Student: The target is a bacterial DUF1499 domain-containing protein.

Target sequence: MPLPFLRGRPRNIGLLNGRLNACPSSPNCVSSDAVTARHAIDPLHLSIAPAAAWISAVTAVRTSVRTRIVTETPDYLHAECTSALFGFVDDLELHLRPDEHIIAVRSASRLGYADFGVNRSRVEKLRAMLREQGVAS

Starting minibinder sequence: MKLNQEQKDALYDMMERNLTNLIKRAEAKEKIEDSESVFHIVLFGRPLVKQYNLKDAAGFERLFNRFMELALKHPDFKDLAEEYLQ

Predicted complex (target, then binder):
């Protein structure tokens, strides 16, 4: 069971001026809104209508192991991803941008400095699942 | 995230307790489900001891080394441990 203080939501979750919040200086954060190579990751480029892609993306997150959706709206999702063994929490955020034909993504750890690529891997795993479904490219 | 001393001690105690339990399960040759995630989070947790200056770095390092010894002989961890050590 995770320690209670590890469950507190960070202040930098959510949208700021229609965009995902910046990553902190630590490398345990990736964001498709980031410009710095350390933090940058491609958004999910959609292959089908944005509203349909959103349903598929939310479903993929909802069915992921140790993943709990905290906030879900028609165009934004925040999920907490809890690790095995120690119960550390990473935050996954998706933001549907129909005009850009993408889903913007952010994945970040609450504790530590290095994440050994876990946040990037989480996003790439989601991309691969959606690509296999013909939802993203 | 910044931690006060009480939180640092609680973090250490939780990590130490859960790694100790994992070691006991590995010694007993229990099947470990989701073993890749378990293995990787042990790796992720190790540097936190130093990063947050938690109370017993030497003690945790001994637990980590013991876990790696067992992992090299455990069906669920062997390939992961060999890849990590190369």
């Amino acid at each position: 069971m995770p320690l209670p203080f590890l469950r507190g939501r960070p202040r930098n979750i959510g949208l700021l001026n229609g965009r995902l919040n910046a990553c902190p200086s630590s490398p345990n954060c990736v964001s498709s809104d980031a410009v710095t190579a350390r933090h940058a990751i491609d958004p999910l480029h959609l292959s089908i209508a944005p509203a349909a892609a959103w349903i598929s993306a939310v479903t993929a997150v909802r069915t992921s192991v140790r993943t709990r959706i905290v906030t879900e709206t028609p165009d934004y999702l925040h999920a907490e991803c809890t690790s095995a063994l120690f119960g550390f929490v990473d935050d996954l955020e998706l933001h549907l941008r129909p005009d850009e034909h993408i889903i913007a993504v952010r994945s970040a750890s609450r504790l530590g400095y290095a994440d050994f690529g876990v946040n990037r891997s989480r996003v790439e795993k989601l991309r691969a699942m959606l690509r296999e479904q013909g939802v993203a490219s | 995230m910044k931690l006060n001393q009480e939180q640092k001690d609680a973090l250490y105690d939780m990590m130490e307790r859960n790694l100790t339990n994992l070691i006991k399960r590995a010694e007993a040759k229990e099947k470990i489900e989701d073993s890749e995630s378990v293995f990787h989070i042990v790796l992720f947790g190790r540097p936190l001891v130093k990063q947050y200056n938690l109370k017993d770095a030497a003690g945790f390092e001994r637990l980590f080394n013991r876990f790696m010894e067992l992992a090299l002989k455990h069906p669920d961890f062997k390939d992961l441990a060999e890849e990590y050590l190369q």

All structures and binding changes here are a computational model's predictions, not experimental observations.

What does the binder substitution I41Y do?

Tutor: Computed binding goes down sharply. In helix 2 of the binder, I41 rests against target S83, L85 and F88. With tyrosine, the binder cannot be placed reliably, so it is only an inference that a large, rigid ring fits poorly here.

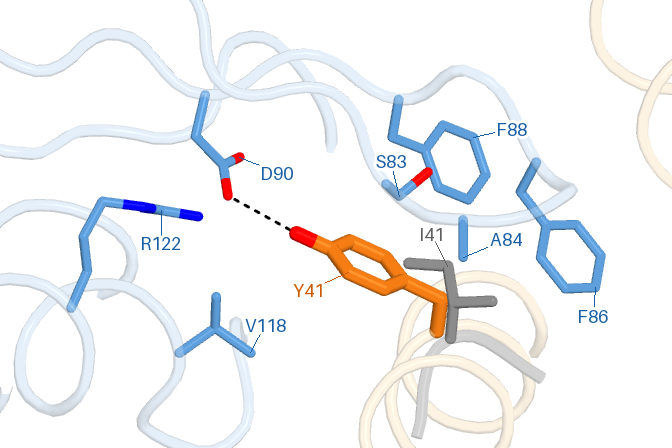
I41Y, with the old side chain in gray, the new one in orange and target residues, including S83, F86 and F88, in blue. These views use one predicted model apiece and draw its polar contacts as dashes; the text counts only contacts that most of the models share.

Student: What about Q51F, further along that helix?

Tutor: It is predicted to impair binding severely. Q51 hydrogen-bonds to the backbone of target Y113, which a phenylalanine side chain cannot do. That loss may matter, though the variant's structure is too uncertain to tell.

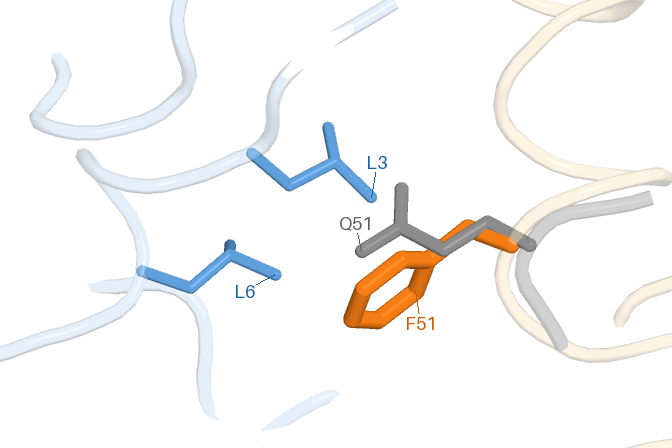
Q51F, with the old binder overlaid on the new pose and target L3 and L6 shown.

Student: And M15W, in helix 1?

Tutor: Computed binding falls a long way. M15 lies against target F86 and F88. No dependable arrangement emerges for tryptophan, but a flexible methionine may adapt to those rings more easily.

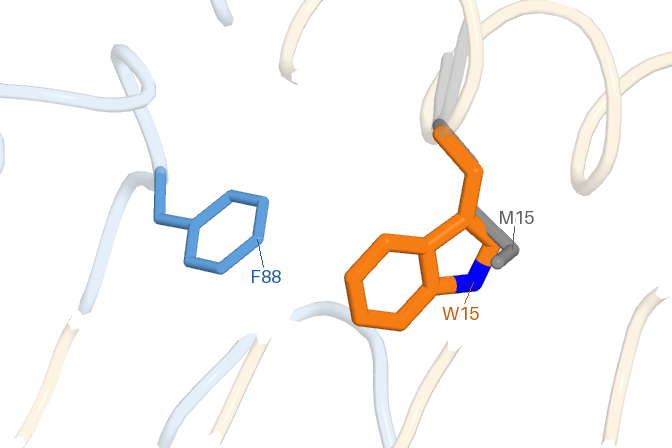
M15W near target F88, with the old binder overlaid on the new pose.

Student: How does L48W fare?

Tutor: This substitution is also predicted to impair binding greatly. L48, in helix 2, touches target F88. Tryptophan is perhaps too bulky for the space, although its own contacts cannot be established.

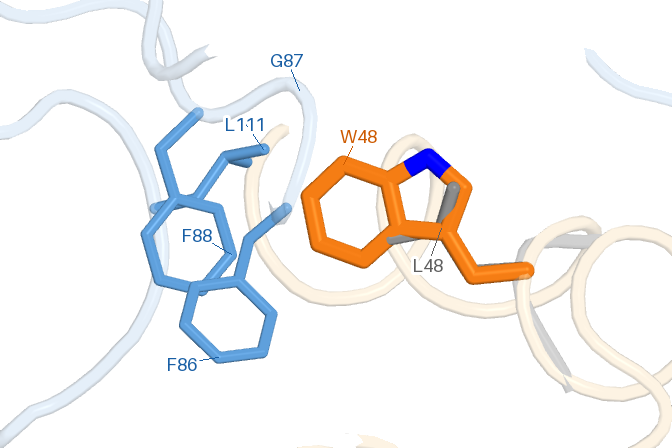
L48W near target F86, G87, F88 and L111, with the old binder overlaid on the new pose.

Student: What happens with I41R?

Tutor: Computed binding is about unchanged, so the starting design remains the baseline. Arginine keeps target S83 and L85 and trades F88 for F86. Elsewhere, binder N18 gains a hydrogen bond to the target's L85 backbone and binder L48 reaches L111, while binder S37 loses its bond to R66. These changes may cancel out, and the position evidently tolerates a charge.

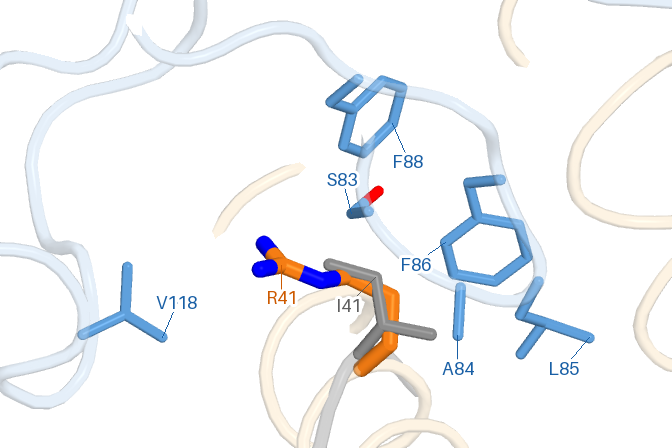
I41R beside target S83, L85, F86 and F88.

Student: And P47Y?

Tutor: Computed binding drops steeply. P47, in helix 2, sits against target F116. The variant has no trustworthy pose, so crowding by the much larger tyrosine is only a possible cause.

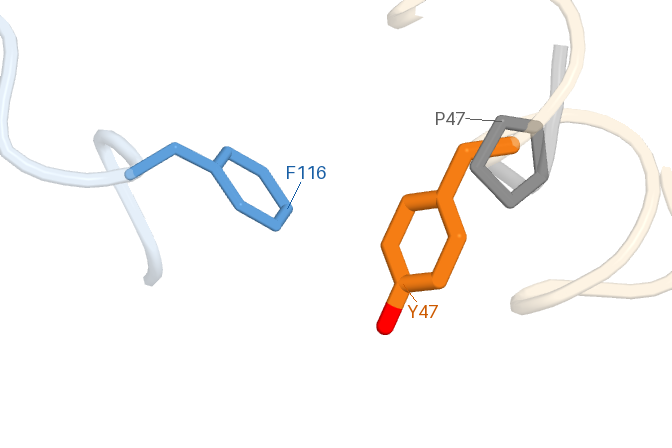
P47Y near target F116, with the old binder overlaid on the new pose.

Student: What does M14V do?

Tutor: It is predicted to impair binding heavily. From helix 1, M14 spans target L3 and F86. Valine is shorter and less suited to helices. Either could matter, but the modelled complex is too doubtful to show which.

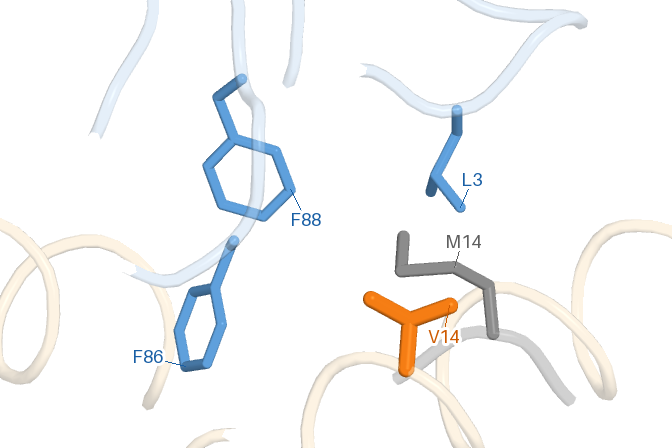
M14V with target L3, F86 and F88.

Student: How about F44R?

Tutor: Computed binding goes up strongly, and this variant becomes the baseline. F44, in helix 2, lies against target D115 and F116. Arginine keeps both, adds F88, and forms a salt bridge with D90 and a hydrogen bond to S109. Its long stem seems to preserve the packing while its charged tip satisfies polar groups that phenylalanine cannot. Nearby, binder L43 gains target F116, though a few contacts elsewhere disappear, including the bond from binder S37 to target R66.

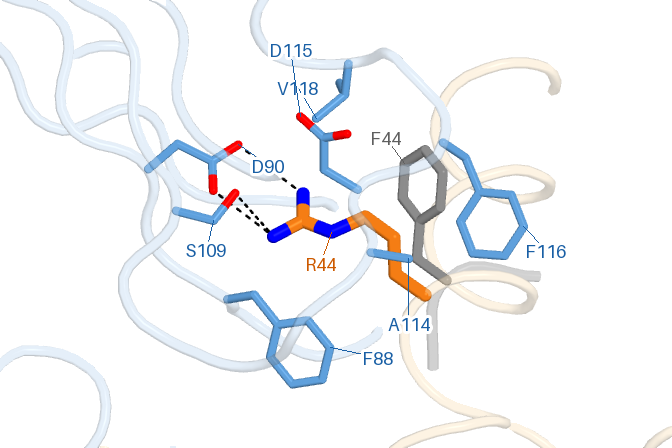
F44R among target F88, D90, S109, D115 and F116.

Student: With R44 in place, what does I41L do?

Tutor: Computed binding goes down. In this baseline, I41 touches target S83, L85, F86 and F88, whereas leucine reaches only the first two. The side chains are the same size, so their different branching probably costs the aromatic contacts.

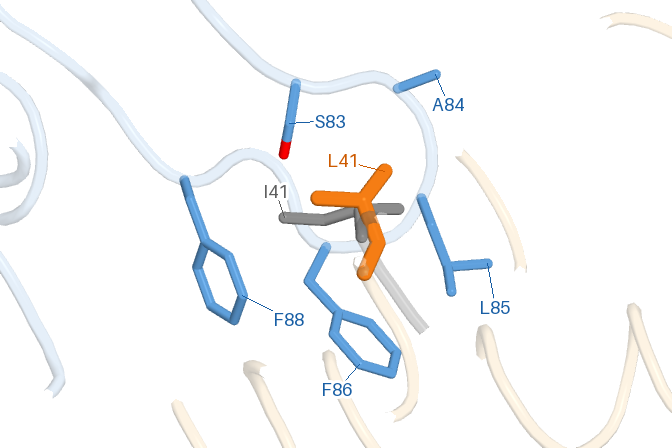
I41L beside target S83, L85, F86 and F88.

Student: What about D34Y, in the loop before helix 2?

Tutor: It is predicted to impair binding severely. D34 forms a salt bridge with target R66, while tyrosine finds no lasting partner on the target. Losing the charge pair is the likely cause.

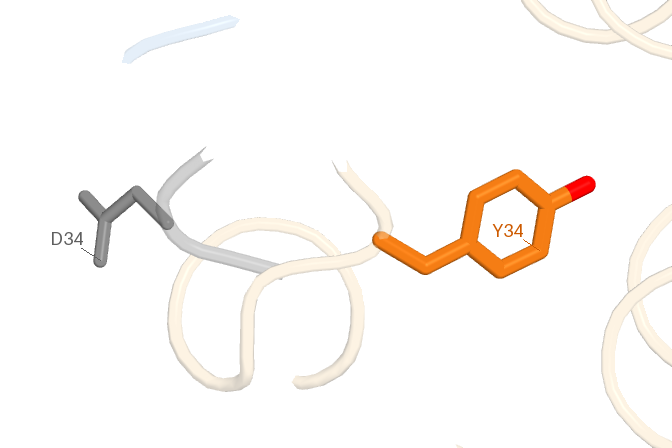
D34Y, with the old binder overlaid on the new pose.

Student: And D34Q?

Tutor: Again computed binding goes far down. Glutamine still hydrogen-bonds to target R66, but it is neutral, which suggests that a hydrogen bond cannot stand in for the salt bridge.

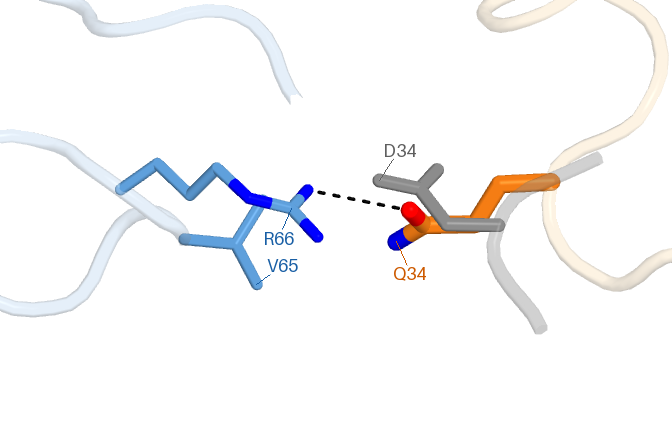
D34Q with target V65 and R66.

Student: What comes of R44Y?

Tutor: The substitution is predicted to impair binding, so R44 stays. Tyrosine retains target F88, D115 and F116, adds A114 and hydrogen-bonds to the L111 backbone. It gives up the links to D90 and S109, however, and those appear to be worth more.

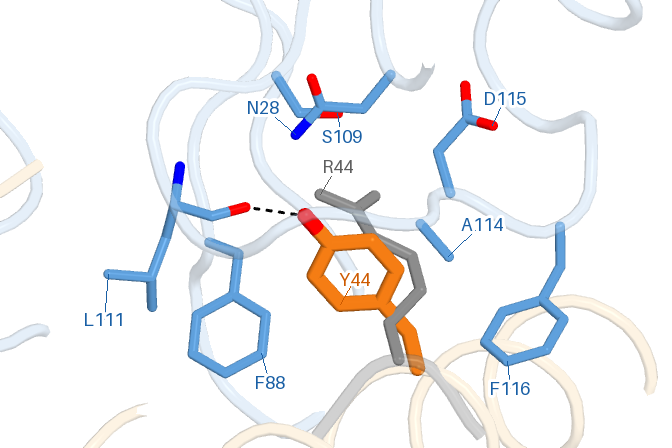
R44Y among target F88, S109, L111, A114, D115 and F116.

Student: How does P47A fare?

Tutor: Computed binding goes up, and A47 joins R44 in the baseline. Since F44R, the proline has had no consistent target contact, and alanine restores the one with F116. Binder E36 also gains a salt bridge with target K125, while binder H40 and L11 reach target V118 and F88, respectively. Proline disrupts a helix's backbone hydrogen bonds, so a small, helix-friendly replacement may let helix 2 settle without tyrosine's bulk.

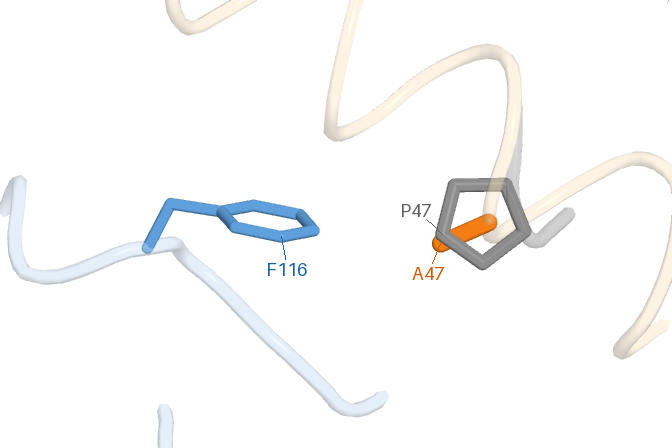
P47A beside target F116.

Student: What about L11N, in helix 1?

Tutor: Computed binding falls sharply. L11 nestles among target L3, F88 and L111, whereas asparagine touches only F5. A short polar side chain probably suits that hydrophobic cluster poorly. Other contacts shift too, and the salt bridge from binder E36 to target K125 is lost.

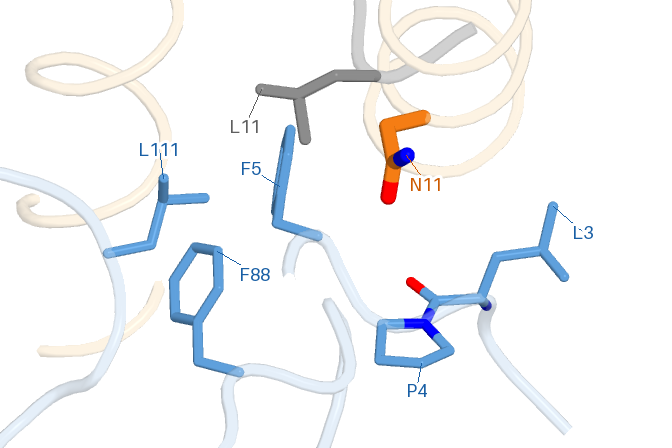
L11N with target L3, F5, F88 and L111.

Student: And Q51H?

Tutor: Computed binding holds roughly level, and the baseline keeps Q51. Glutamine touches target G112 and hydrogen-bonds to the Y113 backbone. Histidine lies against both without that bond, but binder Y52 gains one to the G112 backbone, which may help compensate.

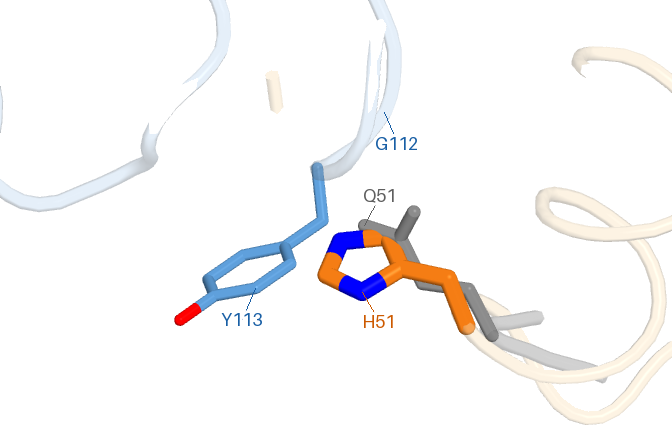
Q51H beside target G112 and Y113.

Student: What does D34E do?

Tutor: It is predicted to leave binding much the same, so D34 stays. Glutamate preserves the salt bridge with target R66 and adds contact with V65. Taken with the tyrosine and glutamine variants, this suggests that negative charge matters more here than length.

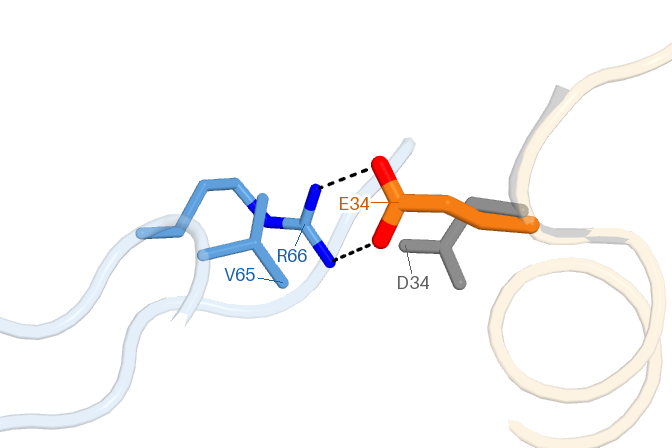
D34E with target V65 and R66.

Student: How about Q7Y?

Tutor: Computed binding goes down. Both side chains touch target F5 from helix 1, so that contact does not explain it. Binder M15 gains target F88, but binder M1, L3 and L11 lose target R110, F5 and F88, respectively. The ring may be displacing its neighbors.

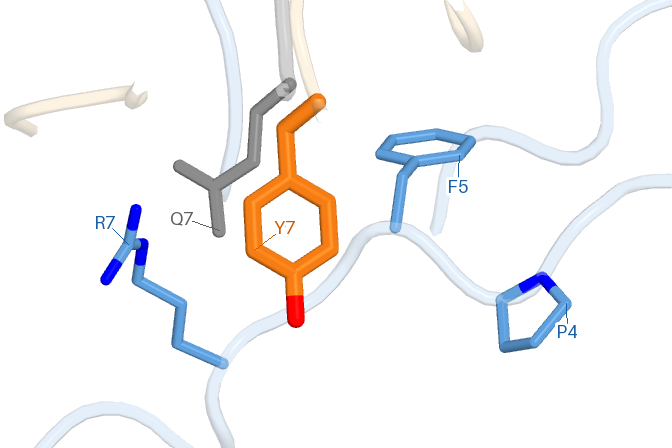
Q7Y near target P4, F5 and R7.

Student: And I41D?

Tutor: It is predicted to improve binding and enters the baseline. Like isoleucine, aspartate lies against target L85, F86 and F88, but it also hydrogen-bonds to S83 and to the backbone of L85 and F86. This target loop has greasy side chains, yet its backbone apparently offers a good site for a short carboxylate. Binder S37 also gains a bond to the target's A84 backbone and binder V38 reaches L85, though binder L11 loses F88.

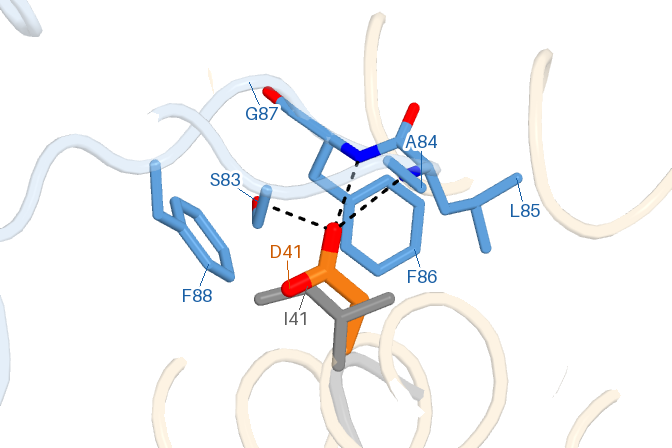
I41D beside target S83, A84, L85, F86, G87 and F88.

Student: Which design comes out best overall?

Tutor: The one combining F44R, P47A and I41D. Its computed binding is far above the starting design's, and its interface is predicted with confidence.

Final sequence: MKLNQEQKDALYDMMERNLTNLIKRAEAKEKIEDSESVFHDVLRGRALVKQYNLKDAAGFERLFNRFMELALKHPDFKDLAEEYLQ

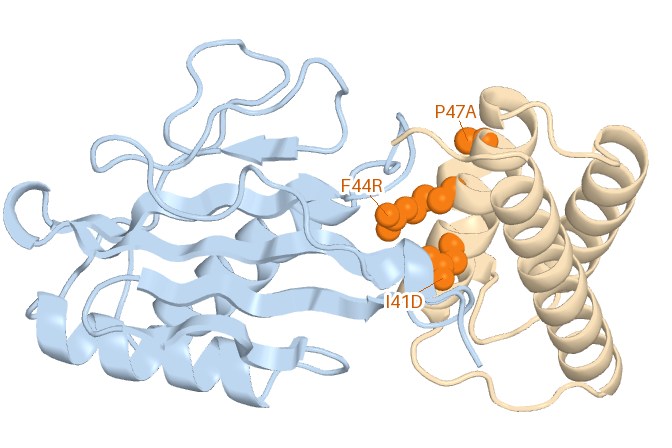
The whole final complex, with the target in pale blue, the binder in pale orange and binder D41, R44 and A47 as orange spheres.

Student: So what does this target want from a binder?

Tutor: The predictions favor hydrophobic packing combined with well-placed charges. On the binder, that means arginine at 44 for target D90 and S109, aspartate at 41 for target S83 and the adjoining loop backbone, and either acidic residue at 34 for target R66.

They also favor keeping binder L11, M14, M15 and L48 against the patch formed by target L3, F86, F88 and L111. A small alanine suits binder position 47, opposite target F116, and either glutamine or histidine serves at 51.

They argue against removing the charge at 34 or 44, putting asparagine at 11 or valine at 14, and using leucine at 41. Although the target surface is rich in aromatic rings, the predictions also disfavor tyrosine at binder positions 7, 41 and 47, tryptophan at 15 and 48, and phenylalanine at 51.